# Designing a minibinder against a toprim domain protein

Our target was a toprim domain-containing protein from Bacteroidales.

Target sequence: QLEYWRTFQLVSTNVAGGYEIRSKLFKGCIPPKDVSLIKPEDTASDVCSVFEGFMDFLSADTLGIGGNGDSLVLNSVANVGKAVKHLDGYGRIDCFLDRDEAGRRTLEALKGHYGGRVCDRSALYDGCKDLNEYLQLTAKKEMNNNLKIKGQ

Starting binder sequence: QKRKYRIEISKPKGKKEDREKAEKAAEEIAEILEKHESEDEEEREKVLKEIKEVLEKYGVKGEIVLQL

Predicted complex (target, then binder):
């Protein structure tokens, strides 16, 4: 049920059946606006990882960060209120939000609702705005190291 | 390691006809983005116009903005 976003351009669905449009140049939505809930096949989990954008979810998956649990993508920080009804059933909520003011406010809103169940995981990408920036820097560093080895 | 994921659609909203129009618009928009993904940024205004025309064609209330 990954519909349009296994390539470099992303059009994906949300829990209400709306479509989220994401590319390097464009951001959009075909209503209704909502969060996206992404579940691994054949895995039940008491943990949900929360991401601001779908590219952050993909970056976490590529990096092996966020475990094997469910993931919730906000699609916009304005959707934090809509996330609440989908997070009620999880015993732990791991947040991988942007390291900026909007991300901080979103984290505090979730903590206000769920208290100690909310864990801020943003220290994993300290020095970067988000997981996608962290992945890009990590991939560039690995590519440079590989070139040095081959260059002998 | 490729893990299989599904995106849950818990409670689709709206009439069937409206959802079908949105799906067709989303499919055409995805095609537009794939066609121009590796092109340069000079075509961004043209691409934005094409996306808005698809939204208008299907009568879909969508929002699309340029990112900086």
């Amino acid at each position: 049920q990954l519909e349009y976003w296994r390539t470099f351009q992303l059009v994906s669905t949300n829990v209400a059946g709306g479509y989220e449009i994401r590319s390097k140049l464009f951001k959009g939505c075909i209503p209704p606006k909502d969060v996206s809930l992404i579940k691994p096949e054949d895995t039940a989990s008491d943990v949900c990882s929360v991401f601001e954008g779908f590219m952050d979810f993909l970056s976490a998956d590529t990096l092996g960060i966020g475990g094997n649990g469910d993931s919730l993508v906000l699609n916009s920080v304005a959707n934090v209120g809509k996330a609440v009804k989908h997070l009620d059933g999880y015993g732990r909520i791991d947040c991988f939000l942007d390291r900026d003011e909007a991300g901080r406010r979103t984290l505090e809103a979730l903590k206000g609702h769920y208290g100690g169940r909310v864990c801020d995981r943003s220290a994993l990408y300290d020095g970067c705005k988000d997981l996608n920036e962290y992945l890009q820097l990590t991939a560039k560093k690995e590519m440079n190291n590989n070139l040095k080895i081959k260059g002998q | 390691q490729k893990r299989k994921y599904r995106i849950e659609i818990s409670k689709p909203k709206g009439k069937k006809e409206d959802r079908e129009k949105a799906e067709k618009a989303a499919e055409e928009i995805a095609e537009i983005l794939e066609k121009h993904e590796s092109e340069d940024e000079e075509e961004r205004e043209k691409v934005l116009k094409e996306i808005k025309e698809v939204l208008e064609k299907y009568g879909v209330k969508g929002e699309i903005v340029l990112q900086l």

Every structure and binding effect described here was computed, not measured.

## The first strand and its loop

We began with K11Y, at a binder loop lysine whose backbone hydrogen-bonded to target Val15. In silico, the substitution lowered affinity sharply, so the starting sequence remained our working design. The variant could not be placed reliably on the target, which left no contacts to explain the loss.

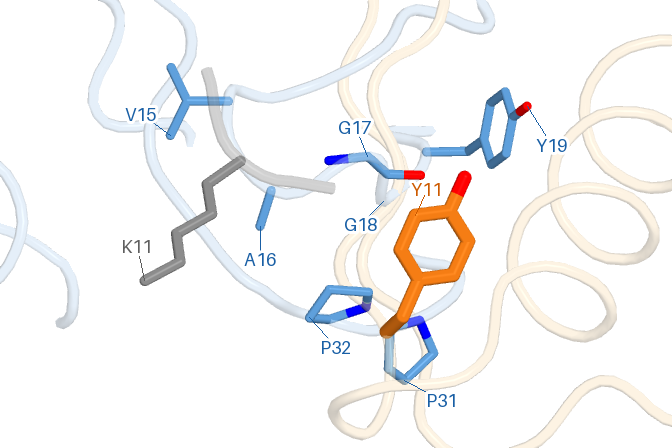
K11Y laid onto the earlier pose, with the old side chain gray, the new one orange, and target residues including Val15 and Ala16 blue. In every panel, a dashed line is a polar contact in that particular model; the text goes by what most predictions agree on, which may be fewer bonds.

Next came I7M, in the binder's first strand, where isoleucine rested against target Thr13. This variant was predicted to be a stronger binder than the working design, and it was carried forward. Methionine lay against target Ile38 and Phe54 instead, suggesting that its longer, flexible chain reached a hydrophobic patch that isoleucine had missed.

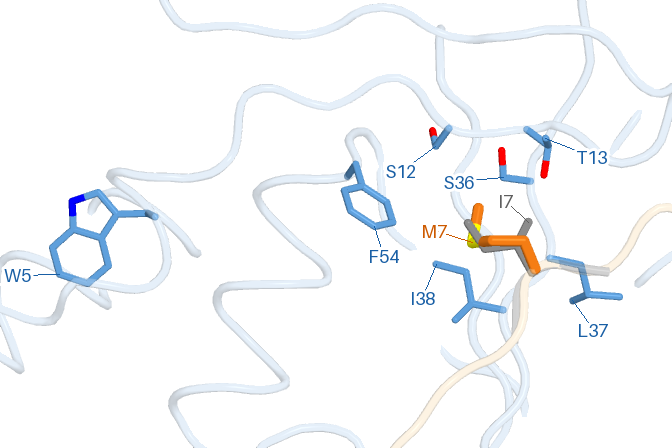
I7M with target Thr13, Ile38 and Phe54.

I9S replaced a loop isoleucine that also leaned on target Thr13. Carrying I9S, the binder was expected to bind better, and the serine joined the working design. It hydrogen-bonded to the backbone of target Asn14, while binder Ser10 gained bonds to target Val15 and Gly17. A small polar residue probably let the loop settle differently, outweighing the backbone bonds lost at binder Lys11 and Lys13.

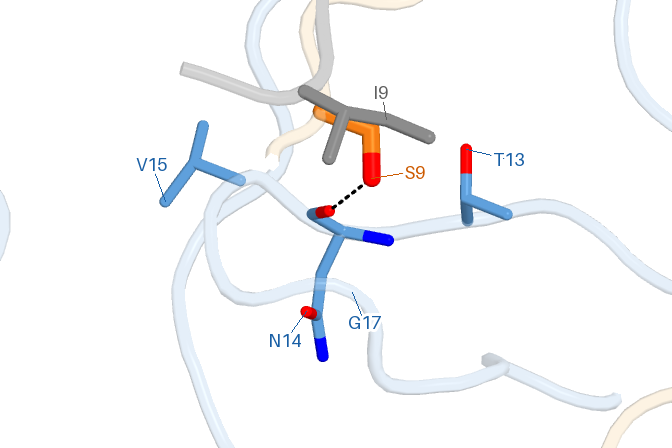
I9S with target Thr13, Asn14, Val15 and Gly17.

K11D reversed the charge of binder Lys11, which by now only grazed target Ala16. The variant was predicted to bind the target worse. Aspartate found no lasting partner, and binder Ser10 lost its bond to target Gly17, so the cost may have come from disturbing the loop.

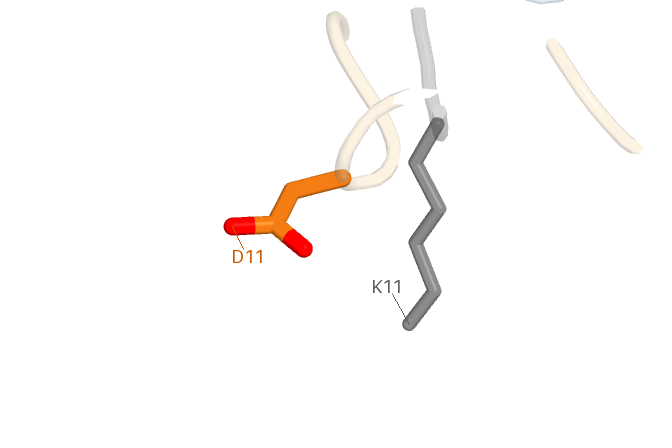
K11D, with the old binder laid onto the new pose and no target residue close enough to draw.

## The first helix

A30L enlarged a helix alanine that touched target Val11. In this variant, modelled recognition of the target was about equal to that of the working design, and alanine stayed. Leucine reached target Leu10 as well as Val11, so there seemed to be room for it, but little reward.

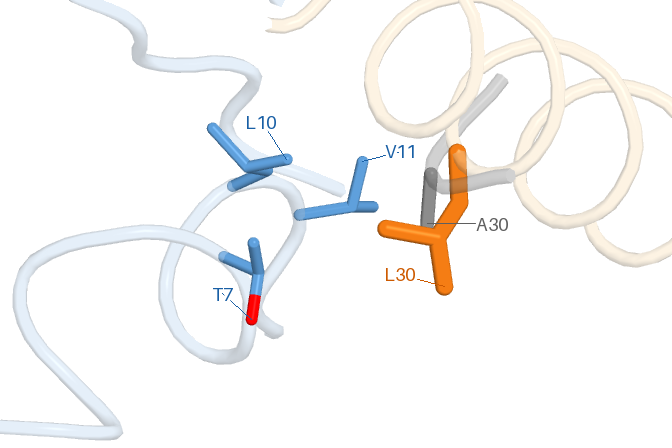
A30L with target Thr7, Leu10 and Val11.

One turn earlier, A26W replaced the alanine facing target Tyr19. In terms of predicted binding, this was a large step backward. Tryptophan touched target Leu10 and Tyr19, but binder Ala30 and Leu33 lost their contacts with target Val11 and Leu10, respectively. The bulky ring probably levered the helix out of a close fit.

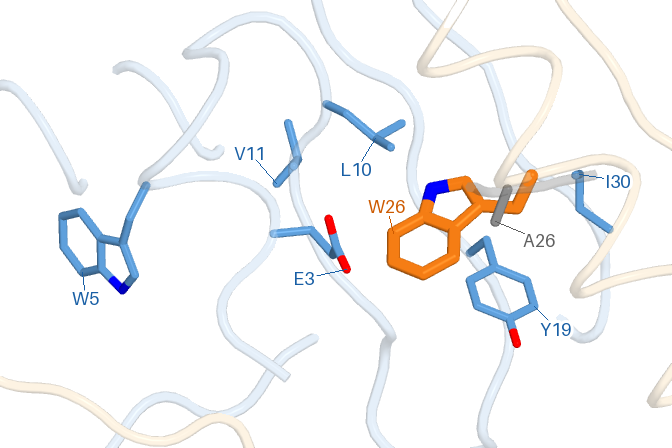
A26W with target Leu10, Val11 and Tyr19.

## The two strands and their adjoining loops

Q67G removed a binder side chain that lay against target Leu25, Phe26 and Lys27, at a residue that also hydrogen-bonded to the target backbone at Ser23, Leu25 and Phe26. In silico, affinity fell. Only the backbone bond to Leu25 survived, and binder Leu66 lost touch with target Phe26. Glycine likely both sacrificed packing and loosened the end of the strand.

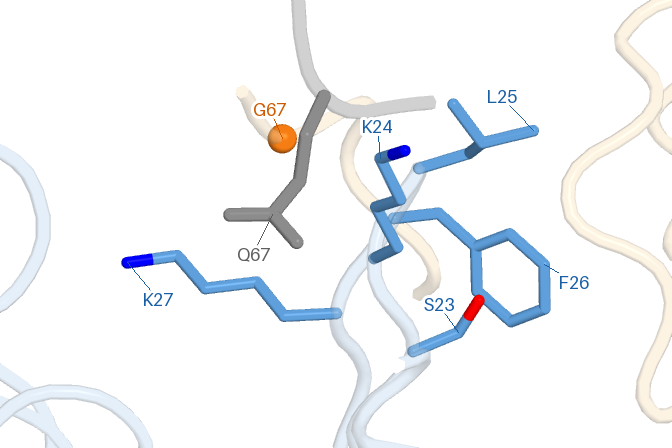
Q67G with target Ser23, Leu25, Phe26 and Lys27.

S9P+G14L changed the binder serine bonded to target Asn14, along with a loop glycine that had no regular partner. This variant was computed to be a far weaker binder. Proline merely brushed target Val15, leucine skimmed target Pro31 and Pro32, and binder Ser10 lost its bonds to target Val15 and Gly17. The loop appeared to have shifted, though this variant could not tell us which substitution was responsible.

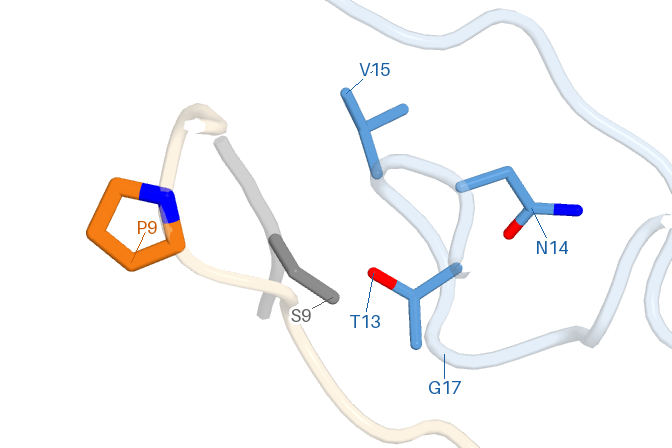
S9P with target Thr13, Asn14, Val15 and Gly17.

M7P replaced the methionine lying against target Ile38 and Phe54. Carrying it, the binder was predicted to bind worse. Proline made only glancing contacts with target Ser12, Thr13, Leu37 and Ile38. Its ring was probably too short for the hydrophobic patch, and proline generally fits poorly in strands.

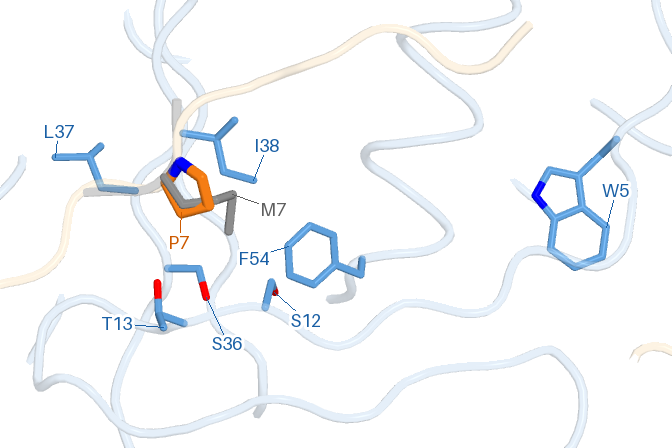
M7P with target Thr13, Leu37, Ile38 and Phe54.

In the second strand, V65Y changed a valine whose backbone paired with target Lys27. The variant was expected to bind about as well, and was not kept. Tyrosine made the same bond, which made sense, since both residues suit strands and the bond needed no side chain.

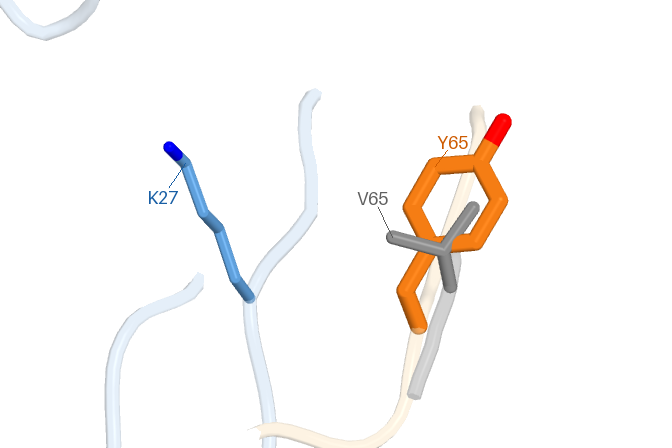
V65Y with target Lys27.

## The surface around target Phe26 and the binder's loops

G14L+R44A paired a change at the loop glycine, which lacked a stable target contact, with one at a second-helix arginine resting on target Leu25. Predicted recognition of the target improved, and both substitutions entered the working design. Binder Leu14 still had no steady partner, and Ala44 only brushed target Leu25 and Phe26, but binder Leu66 now reached Leu25. Removing a long, charged side chain may have eased packing there, although neither substitution was tested alone.

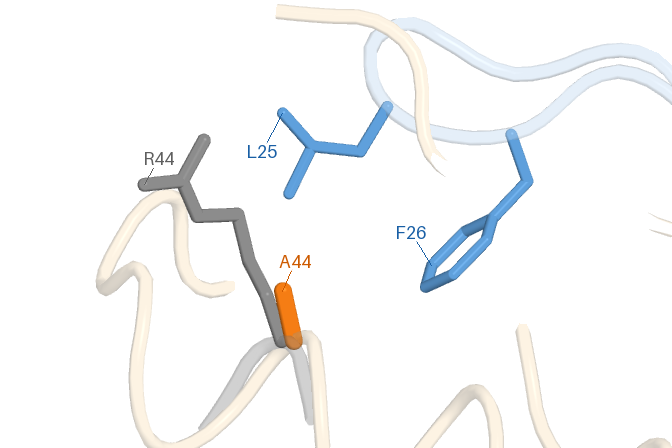
R44A with target Leu25 and Phe26.

I64N put an amide where the binder's isoleucine nestled against target Ile21 and Phe26. For computed binding, this was a major setback. Asparagine left both partners and made only faint contact with target Lys27, Gly28 and Lys33. A polar group was probably a poor match for this greasy surface, which offers little to replace its hydrogen bonds to water.

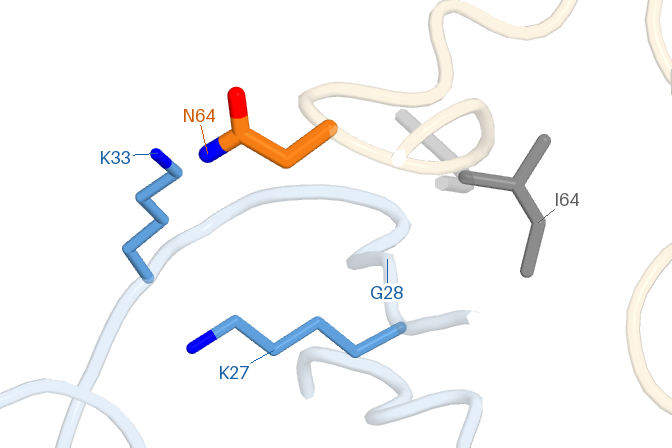
I64N with target Lys27, Gly28 and Lys33, the old binder laid onto the new pose.

S9P then came alone, replacing the serine bonded to target Asn14. In silico, it lowered affinity steeply, so proline needed no second substitution to do harm. It scarcely reached target Val15, and binder Ser10 and Pro12 both let go of target Gly17. With neither a hydroxyl nor a backbone NH, proline likely could not support this arrangement of the loop.

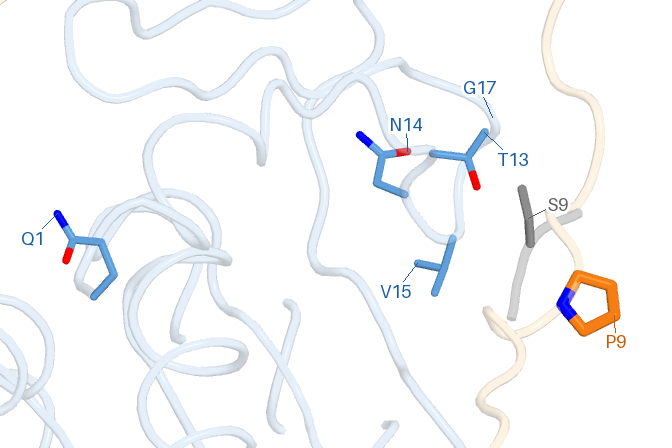
S9P with target Thr13, Asn14, Val15 and Gly17.

E63R reversed the charge of a binder glutamate that formed a salt bridge with target Lys33 and a backbone bond with target Cys29. The variant was a weaker binder in the prediction. The backbone bond remained while the salt bridge vanished, suggesting that a negative charge opposite the lysine had been useful.

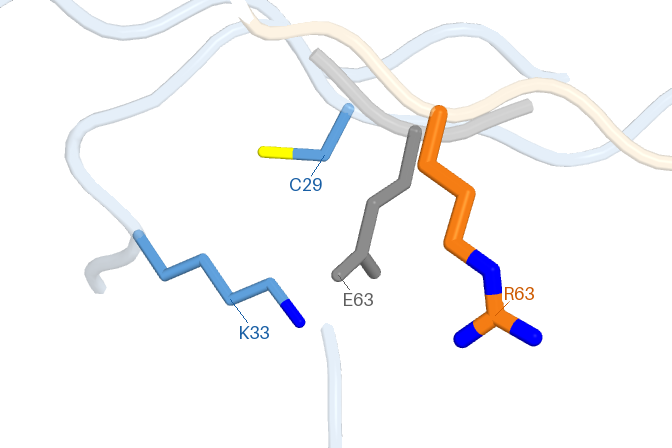
E63R with target Cys29 and Lys33.

## The chain ends and the loop beside target Val15

Q1G+K2L altered the binder's N-terminus, where glutamine had no persistent contact and lysine lightly touched target Arg6. Carrying both, the binder was modelled to bind like the working design, which stayed unchanged. Glycine grazed target Asp61 and leucine settled against target Tyr4, but packing at a presumably mobile end seemed to count for little.

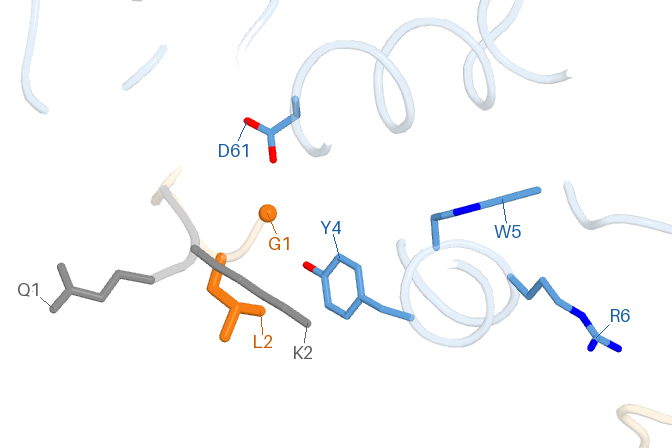
Q1G+K2L with target Tyr4, Trp5, Arg6 and Asp61.

K11D returned on the updated working design, where the lysine still just brushed target Ala16. The variant was predicted to bind the target worse. Aspartate again held on to nothing, and binder Ser9 and Ser10 lost their bonds to target Asn14 and Gly17, pointing once more to an indirect effect on the loop.

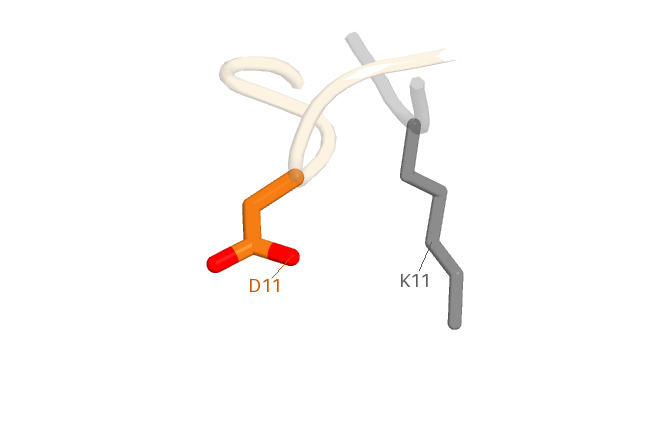
K11D, with the old binder laid onto the new pose and no target residue within drawing range.

S9P+K11D replaced both the serine bonded to target Asn14 and the lysine near target Ala16. Computed recognition was poorer than in the working design, though the drop was smaller than with S9P alone. Proline lay on target Gly17, while aspartate gained a backbone bond to target Val15 and a salt bridge to target Lys85. However, binder Glu8 lost its pairing with target Leu37. The loop apparently found another arrangement, whose new contacts did not repay those it gave up.

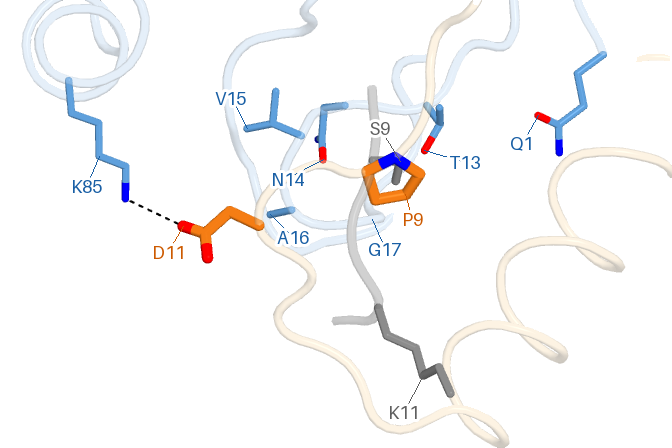
S9P+K11D with target Asn14, Val15, Gly17 and Lys85.

Near the C-terminus, Q67L replaced a glutamine that by now kept a backbone bond to target Leu25 and rested on target Lys27. In terms of predicted binding, it was neither a gain nor a loss, and glutamine stayed. Leucine kept the bond and lay across target Leu25, Phe26 and Lys27. Taken with the glycine result, this suggested that having a side chain to pack mattered more than its polarity.

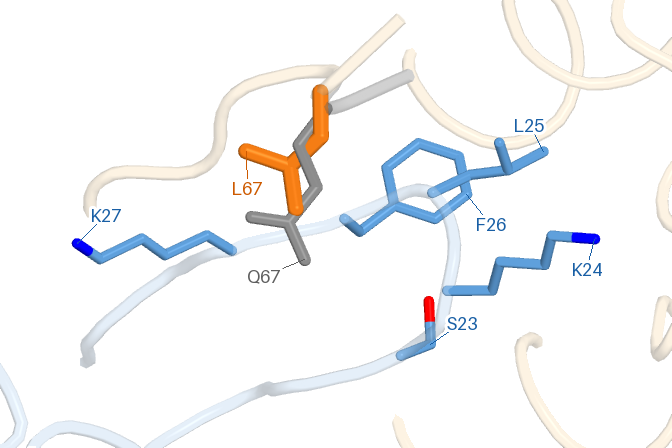
Q67L with target Leu25, Phe26 and Lys27.

Q1G alone trimmed the binder's first residue, which had no settled target contact. In silico, affinity was essentially unchanged, and the substitution was not adopted. Glycine found no partner either, as one would expect of a loose chain end.

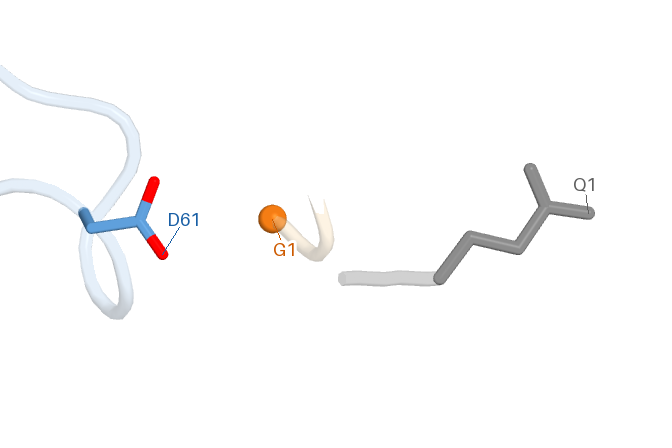
Q1G with target Asp61, the old binder laid onto the new pose.

## The whole interface

The best design carried I7M+I9S+G14L+R44A. It was predicted to bind far better than the starting sequence, with a confidently modelled interface.

Final binder sequence: QKRKYRMESSKPKLKKEDREKAEKAAEEIAEILEKHESEDEEEAEKVLKEIKEVLEKYGVKGEIVLQL

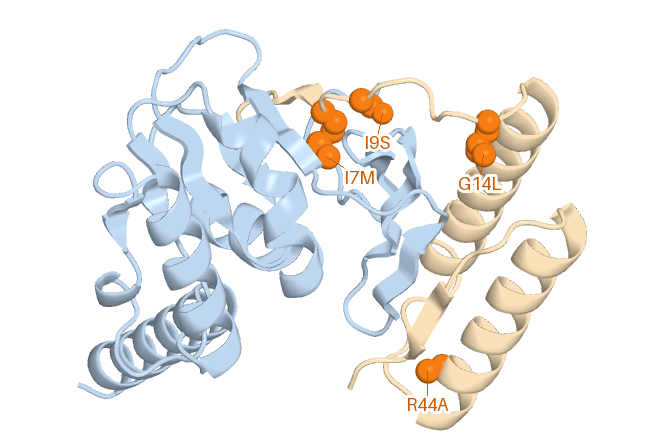
The final complex, with the target pale blue, the binder pale orange, and the side chains of I7M+I9S+G14L+R44A as orange spheres.

So what did this target want? The predictions favored backbone pairing along two edges: binder residues 4, 6 and 8 with target Glu41, Lys39 and Leu37, and binder residues 63, 65 and 67 with target Cys29, Lys27 and Leu25. Among the binder's side chains, they favored a long, flexible hydrophobe at 7, a small hydrogen-bonding residue at 9, lysine at 11, a small residue at 26, an acid at 63, a hydrophobe at 64 and something able to pack at 67. Leucine at 14 and alanine at 44 were favored as a pair.

Binder Tyr5, against target Trp5, Ile38 and Phe57, also appeared to carry the interface, as did binder Leu33, Val47, Leu48 and Leu66 around target Phe26, though none of these was varied. The substitutions tried at binder positions 1, 2, 30 and 65 made little predicted difference.

The predictions argued against proline at 7 or 9, tyrosine or aspartate at 11, a bulky ring at 26, a positive charge at 63, a polar residue at 64 and glycine at 67. Above all, they favored keeping the binder's loop bonded to target Asn14, Val15 and Gly17, its first helix snug against the target, and nonpolar side chains on target Ile21 and Phe26.